# Sequence changes in a minibinder against an esterase

The target was an esterase with the sequence: MKVVLLPGNGYHDDINKYYWFPYLIEKLTHLGLEVIAKNMPDWYLARRKYWEPFIIDTLKADKNSILVGHSSGAAATMRVLEKIKVFGAILVAGHYTDLGYREDKLSGYFDEPWKWSTIKKNTKWIAQFASKDDPFIPIEHSRFINNKLNTEYFEFENEQHFGYPNPKKEFPEIIELIKKKIKNNSSIFIFF

The starting minibinder had the sequence: MSRRERRRRERIVAGNIRERVEDFEAAVRMLAAKEPFAGTPEDLAVIADFNLRWIRVLLRRLE

Modelled complex:
């Protein structure tokens, strides 16, 4: 079981310093999971034409993968799920339209309708973390995605963009969620 | 919100604004100098616009 960490656009190209990713790498590696946290191509604009094939063909996301996508990484996660099966997905501060932002209009993630039923079918579970005070993503986006995908939905009051503008260095809720999901899967594998 | 908590928030936001200004300036400098970039002049313009928008969001946090 491997966990693939996908950042937002506009980050500096050191994923080992990206918000709470170091915390996830430490905790998940301690649990015996393989953590894939690689510097992304086109890291500033996070465009679909570079990220989608990179996640599939280079990071080797597959049916034994959990994808954790923050912001643009959440949009990338949903587009990857239109094409391949994974074990699970975690969307943090996701959105389903370009919101009128020029970088999102050019990203390629919002140029075609979402295949919601395909996304839902291609993963065993989806969780979503959203905050009502996010200065970039209206909460209505996360609620809409939840209605389409029937996510395990966590809505916060004061997490902002989950690490911006105020830093967020820890994310224990993601660790506990993953622990729960892999424990149930290990029990299934033991009996096959 | 406490006076100490307000000052800490303001320092964080000011630091974030400086970072956005630096990225804006870099994008504009690359456009002006016609420096090699793994992208198009439109990509640099989008990066500049991105940083200006984030500065506006950050300024609203100081109200």
């Amino acid at each position: 079981m491997k966990v693939v960490l996908l950042p937002g656009n506009g980050y500096h190209d050191d994923i080992n310093k990206y918000y709470w990713f170091p915390y996830l790498i430490e905790k998940l590696t301690h649990l015996g999971l393989e953590v894939i946290a690689k510097n992304m191509p086109d890291w500033y604009l996070a465009r679909r034409k570079y990220w989608e094939p990179f996640i599939i063909d280079t990071l080797k996301a597959d049916k034994n993968s959990i994808l954790v996508g923050h912001s643009s990484g959440a949009a990338a996660t949903m587009r990857v799920l239109e094409k391949i099966k994974v074990f699970g997905a975690i969307l943090v501060a996701g959105h389903y339209t370009d919101l009128g932002y020029r970088e999102d209009k050019l990203s390629g993630y919002f140029d075609e309708p979402w295949k919601w039923s395909t996304i839902k079918k291609n993963t065993k579970w989806i969780a979503q973390f959203a905050s009502k005070d996010d200065p970039f993503i209206p909460i209505e986006h996360s609620r809409f995605i939840n209605n389409k995908l029937n996510t395990e939905y966590f809505e916060f009051e004061n997490e902002q963009h989950f690490g911006y503008p105020n830093p967020k260095k820890e994310f224990p809720e993601i660790i506990e969620l993953i622990k729960k999901k892999i424990k149930n899967n290990s029990s299934i594998f033991i009996f096959f | 919100m406490s006076r100490r908590e307000r000052r800490r928030r303001e320092r964080i936001v000011a630091g974030n604004i400086r970072e956005r200004v630096e990225d804006f300036e870099a994008a504009v400098r690359m456009l002006a100098a016609k420096e090699p970039f793994a992208g198009t002049p439109e990509d640099l313009a989008v990066i500049a616009d991105f940083n200006l928008r984030w500065i506006r969001v950050l300024l609203r946090r100081l109200e």

All effects described here are computational: structures and outcomes alike came from prediction, not from an assay.

## Trp54→Lys/Val57→Leu

With the starting design as the parent sequence, Trp54→Lys/Val57→Leu sharply lowered predicted affinity and was not kept. In the binder's second helix, Trp54 had rested against target Phe136 and Tyr164, and Val57 against target Pro135 and Phe136. The mutant could not be placed reliably on the target. Disruption of this nonpolar patch was a plausible cause, although the two changes could not be judged separately.

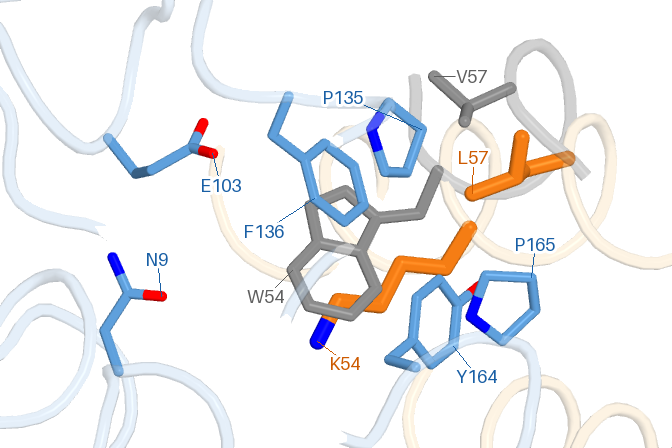
Trp54→Lys/Val57→Leu, with old side chains in gray, new ones in orange, and target residues including Pro135, Phe136 and Tyr164 in blue. The close-ups each come from a single predicted structure, whose polar contacts are dashed; the description keeps to bonds found in a majority of the models.

## Asp49→Glu

The Asp49→Glu change was predicted to be beneficial, and the mutant became the parent sequence. Asp49, in the second helix, had lain against target Arg102. Glutamate kept that contact and added a salt bridge, probably because its extra methylene brought the carboxylate within reach of the arginine.

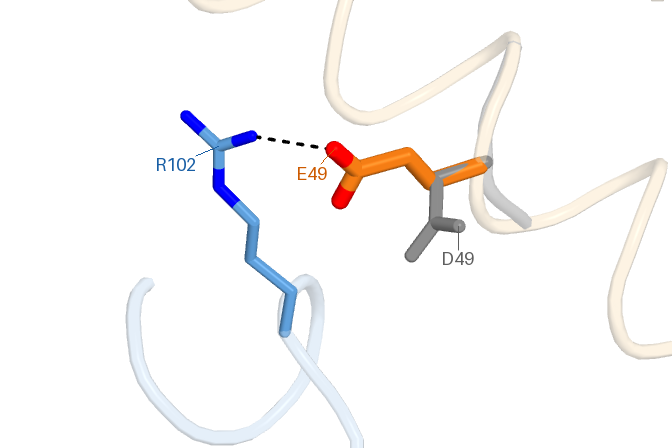
Asp49→Glu beside target Arg102.

## Ile47→Tyr

Placed in the parent sequence, Ile47→Tyr seemed highly unfavorable to predicted binding and was set aside. Ile47, in the second helix, had made nonpolar contacts with target Tyr44 and Leu45. No dependable binding mode emerged for the mutant, which suggested that this version of the interface could not accommodate the larger ring.

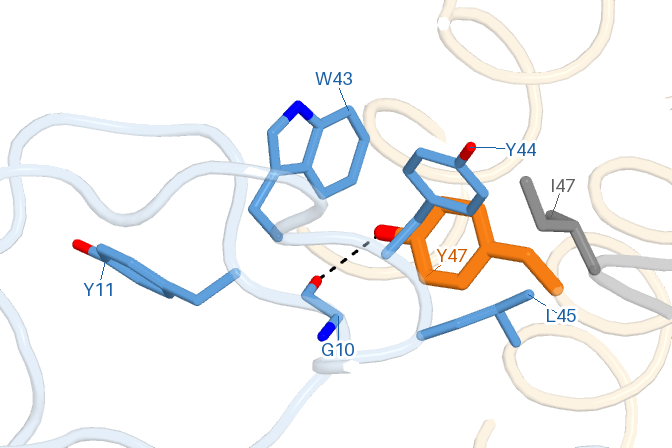
Ile47→Tyr among target Gly10, Trp43, Tyr44 and Leu45.

## Glu42→Lys

Relative to the parent sequence, Glu42→Lys greatly lowered computed affinity, so glutamate stayed. This second-helix residue had formed a salt bridge with target Arg102. Lysine would replace that attraction with repulsion, a likely explanation, although the mutant's position on the target was too uncertain to confirm it.

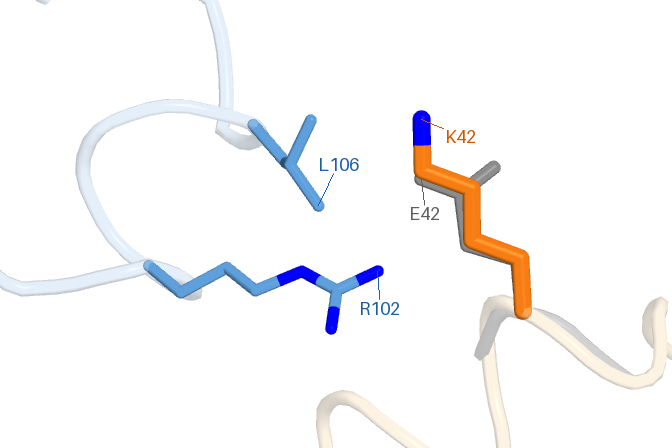
Glu42→Lys near target Arg102 and Leu106, with the mutant laid onto the earlier design's pose.

## Asp43→Met

The computed verdict on Asp43→Met was strongly detrimental, and the change was dropped. Asp43, also in the second helix, had touched target Leu45 and formed a salt bridge with target Arg47. The mutant gave no trustworthy model of the complex. Methionine cannot supply the charge pairing, so the acid was probably what mattered here.

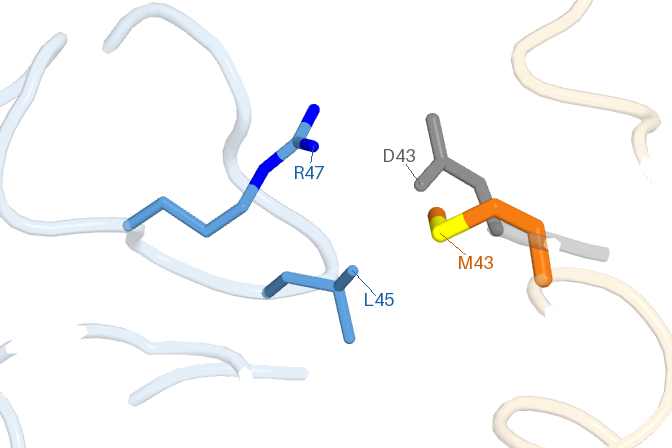
Asp43→Met with target Leu45 and Arg47.

## Asp23→Ser

In the parent sequence, Asp23→Ser appeared favorable to modelled binding and was carried forward. Asp23, in the first helix, had leaned on target Tyr44 and hydrogen-bonded to it. Serine instead bonded to the backbone of target Gly10 and contacted target His12. Nearby, binder Ala26 gained contacts with target His12 and Trp43, and binder Ala27 with target Tyr44. The smaller, uncharged side chain may have let the helix settle more closely against these loops.

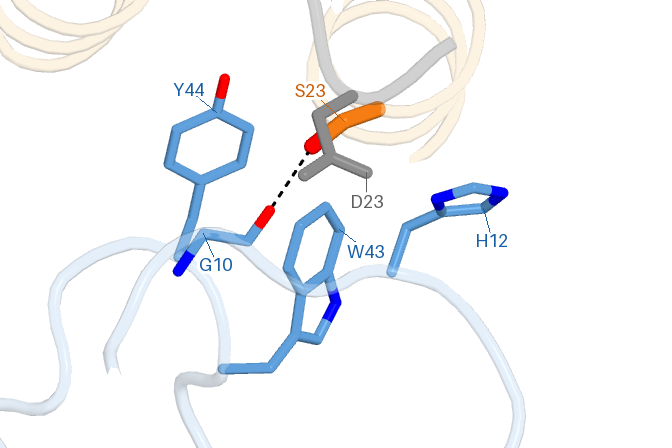
Asp23→Ser with target Gly10, His12, Trp43 and Tyr44, the old binder laid onto the new pose.

## Ile47→Tyr in the Ser23 background

With the Ser23 parent sequence as the baseline, Ile47→Tyr again lowered predicted affinity steeply, and isoleucine remained. Ile47 had been seated against target Tyr44, whereas the mutant had no well-defined placement. Serine at binder position 23 was evidently not enough to make tyrosine acceptable.

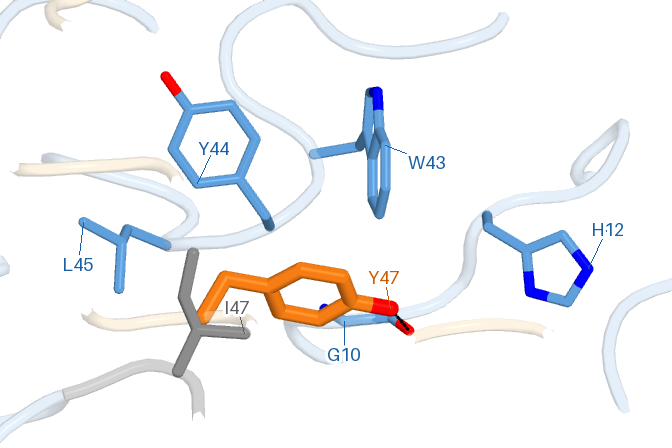
Ile47→Tyr with target Gly10, His12, Trp43, Tyr44 and Leu45.

## Leu58→Ala

Leu58→Ala was computed to be highly beneficial and entered the parent sequence. Leu58, late in the second helix, had pressed against target Tyr164, which alanine only grazed. Binder Asn16 gained a contact with target Pro165, while binder Val57 lost one with target Tyr164. Removing bulk may have eased the fit against this loop, but the contacts alone did not explain so large a gain.

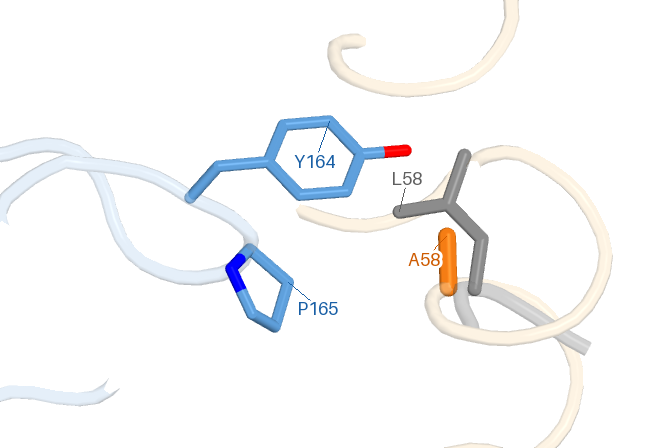
Leu58→Ala beside target Tyr164 and Pro165.

## Glu22→Asn

Introduced into the parent sequence, Glu22→Asn seemed inconsequential for predicted binding and was not adopted. Both side chains at this first-helix position made only glancing contact with target His12, so removing the charge probably disturbed little.

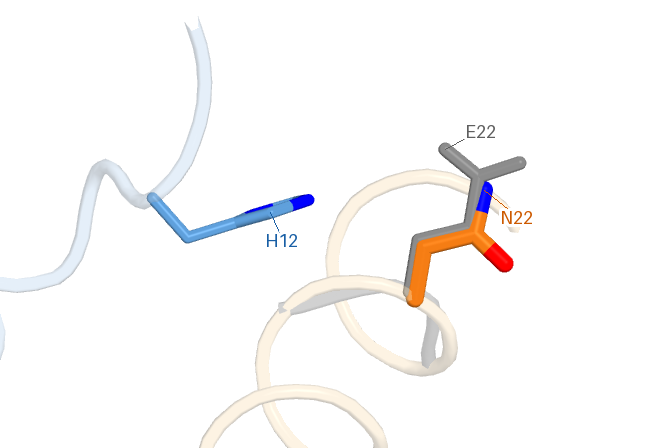
Glu22→Asn near target His12.

## Met30→Arg

Met30→Arg kept predicted affinity at about the level of the parent sequence, which was left unchanged. Met30, in the first helix, had lain across target Trp43 and Tyr44, while arginine contacted only Tyr44. The aliphatic stem of arginine may have stood in adequately for methionine.

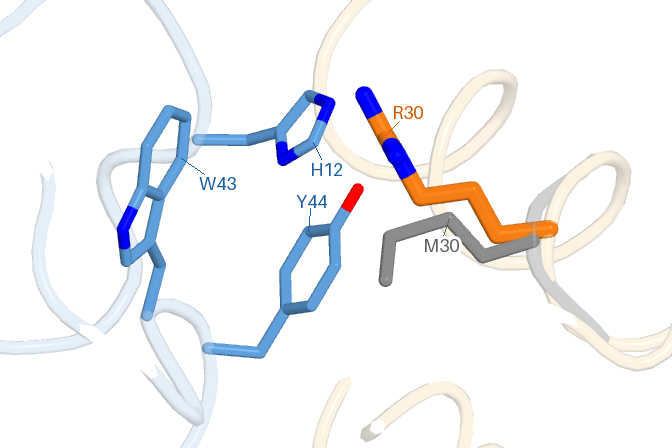
Met30→Arg with target His12, Trp43 and Tyr44.

## Val57→Trp

The prediction for Val57→Trp was strongly detrimental, and valine was retained. Valine had fitted against target Pro135, Phe136 and Pro165. Tryptophan kept the Phe136 contact and reached target Tyr101, but lost both prolines. Elsewhere, binder Ile12 met target Asn166, and binder Ala26 left target His12. The indole was probably too large for the space between the prolines.

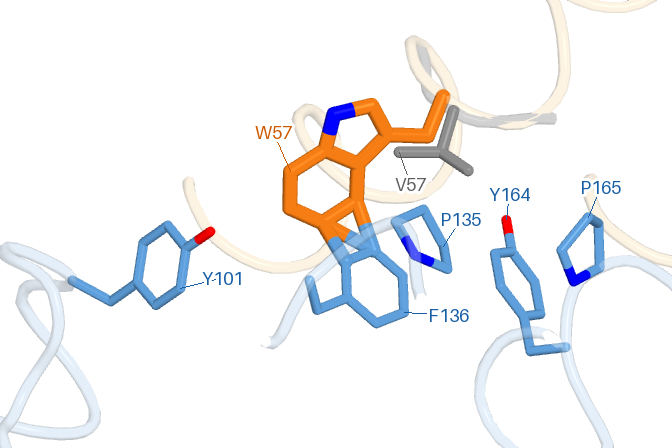
Val57→Trp among target Tyr101, Pro135, Phe136 and Pro165.

## Ile47→Tyr/Arg61→Met

Placed in the parent sequence, Ile47→Tyr/Arg61→Met appeared favorable to predicted binding, and both changes were kept. Where isoleucine had touched target Tyr44 and Leu45, tyrosine lay against target Gly10, Trp43 and Tyr44 and hydrogen-bonded to the Gly10 backbone. Near the end of the second helix, Met61 preserved arginine's contact with target Pro165 but not its hydrogen bond to target Asn166.

Binder Glu19 and Ala27 also gained contacts with target Tyr11 and Trp43, respectively, and binder Ser23 gained a hydrogen bond to target His12. Binder Asn16 no longer rested on target Pro165, nor binder Phe50 on target Gly10. Because tyrosine alone had twice fared badly, its accommodation may have depended on Met61, on the Ala58 acquired in the meantime, or on both. Neither change in the pair could be credited alone.

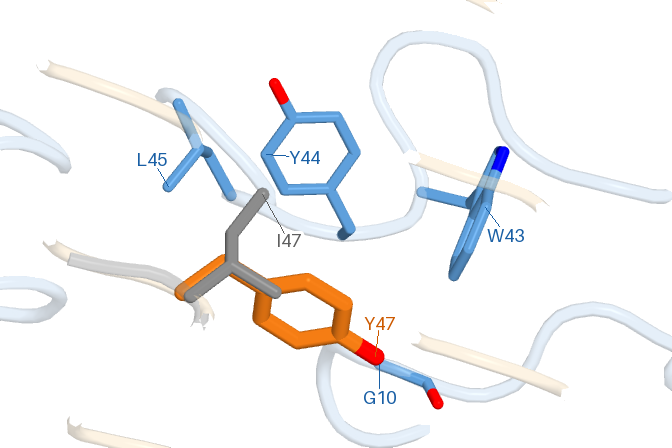
Ile47→Tyr with target Gly10, Trp43, Tyr44 and Leu45.

## Val46→Tyr

Against the new parent sequence, Val46→Tyr left computed affinity near baseline and was not carried forward. Either residue at this second-helix position contacted target Arg102, Glu103 and Leu106, suggesting room for a ring but little benefit from one. Binder Asp43 and Arg53 picked up target Leu106 and Phe136, respectively, while binder Ala27 lost target Trp43.

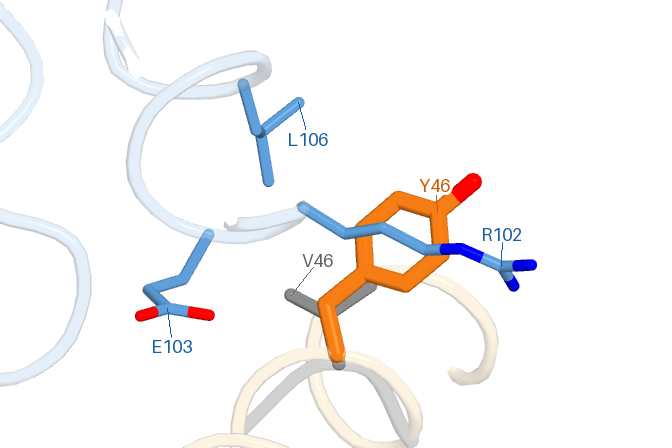
Val46→Tyr against target Arg102, Glu103 and Leu106.

## Trp54→Arg

Trp54→Arg was predicted to be inconsequential, and tryptophan stayed. Arginine lost the contact with target His161 but maintained those with target Phe136 and Tyr164, including the backbone hydrogen bond to the latter. Binder Phe50 regained target Gly10 and binder Arg53 reached target Phe136, while binder Ser23 lost its bond to target Gly10.

A long, positively charged side chain could therefore replace the indole in this background. Charge alone was thus an unconvincing explanation for the Trp54→Lys/Val57→Leu result, which might have reflected lysine's lack of a flat end group, the larger Leu57, or the earlier background.

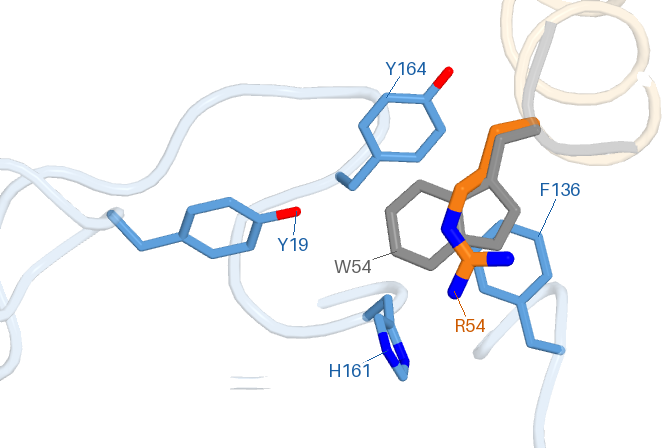
Trp54→Arg among target Tyr19, Phe136, His161 and Tyr164.

## Phe37→His/Tyr47→Phe

In the parent sequence, Phe37→His/Tyr47→Phe seemed to make little difference to modelled binding, and neither change was kept. In the binder's loop, histidine met target Pro41, Asp42 and Tyr50 just as phenylalanine had. Phe47 remained against target Gly10, Trp43 and Tyr44 without the hydrogen bond, and binder Ser23 added a contact with target Trp43. The ring at position 47 probably mattered more than its hydroxyl, although compensation between the changes could not be excluded.

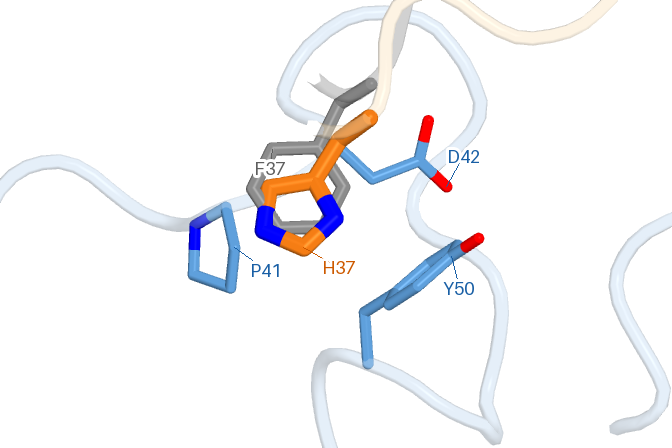
Phe37→His with target Pro41, Asp42 and Tyr50.

## Arg20→Lys/Met61→Arg

Compared with the parent sequence, Arg20→Lys/Met61→Arg greatly lowered predicted affinity and was discarded. Arg20, in the first helix, had hydrogen-bonded to the backbone of target Gly10, whereas lysine lay against target Tyr164. Arg61, like methionine, contacted target Pro165. Binder Ser23 lost its own bond to target Gly10, and both it and binder Ala26 ceased to rest on target His12.

A salt bridge from binder Glu42 to target Arg102 did not compensate, nor did contacts from binder Phe50 and Ala58 to target Gly10 and Tyr164, respectively. The first helix may have loosened, or binder Tyr47 may have needed Met61; the paired changes left the cause unresolved.

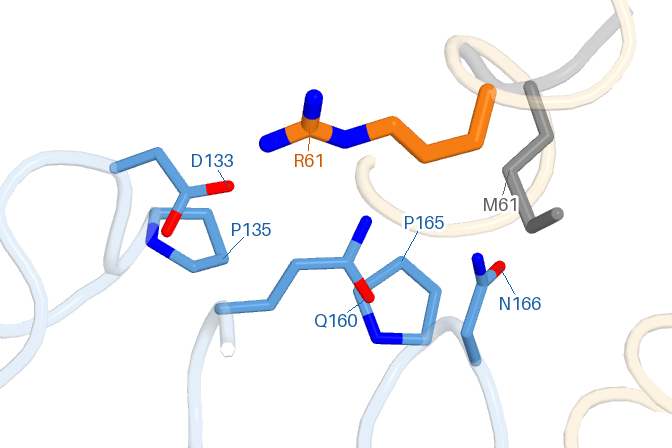
Met61→Arg near target Pro135, Pro165 and Asn166.

## The final design and the target's preferences

The best design overall carried Asp23→Ser/Ile47→Tyr/Asp49→Glu/Leu58→Ala/Arg61→Met. It had a confidently modelled interface and was predicted to bind far better than the starting design.

Its sequence was: MSRRERRRRERIVAGNIRERVESFEAAVRMLAAKEPFAGTPEDLAVYAEFNLRWIRVALRMLE

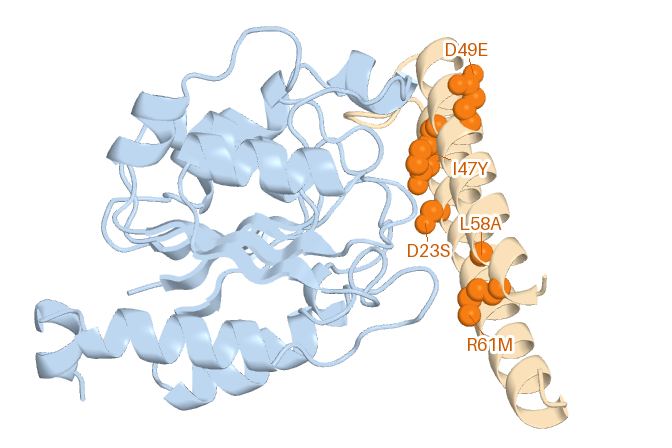
The final complex, with the target in pale blue, the binder in pale orange, and side chains that differ from the start as orange spheres.

The predictions favored acidic residues on the second helix facing the target's arginines: binder Asp43 for target Arg47, and binder Glu49 for target Arg102. Binder Glu42 was also preferred to lysine, although its salt bridge was absent from the final model. Binder Arg53, never varied, paired with target Glu103.

Along the target loops bearing Gly10, His12, Trp43 and Tyr44, the favored binder offered a small polar Ser23, a hydrogen bond from Arg20 and an aromatic ring at position 47. That ring was accepted only in designs that also carried Ala58 and Met61. Against target Pro135, Phe136, Tyr164 and Pro165, the predictions favored a compact valine at binder position 57, a small alanine at 58, and a large side chain with a flat group, tryptophan or arginine, at 54.

Binder positions 22, 30, 37 and 46 tolerated the alternatives tried. The predictions argued against removing the charge at 43, reversing it at 42, placing tryptophan at 57, restoring leucine at 58, and making either Trp54→Lys/Val57→Leu or Arg20→Lys/Met61→Arg.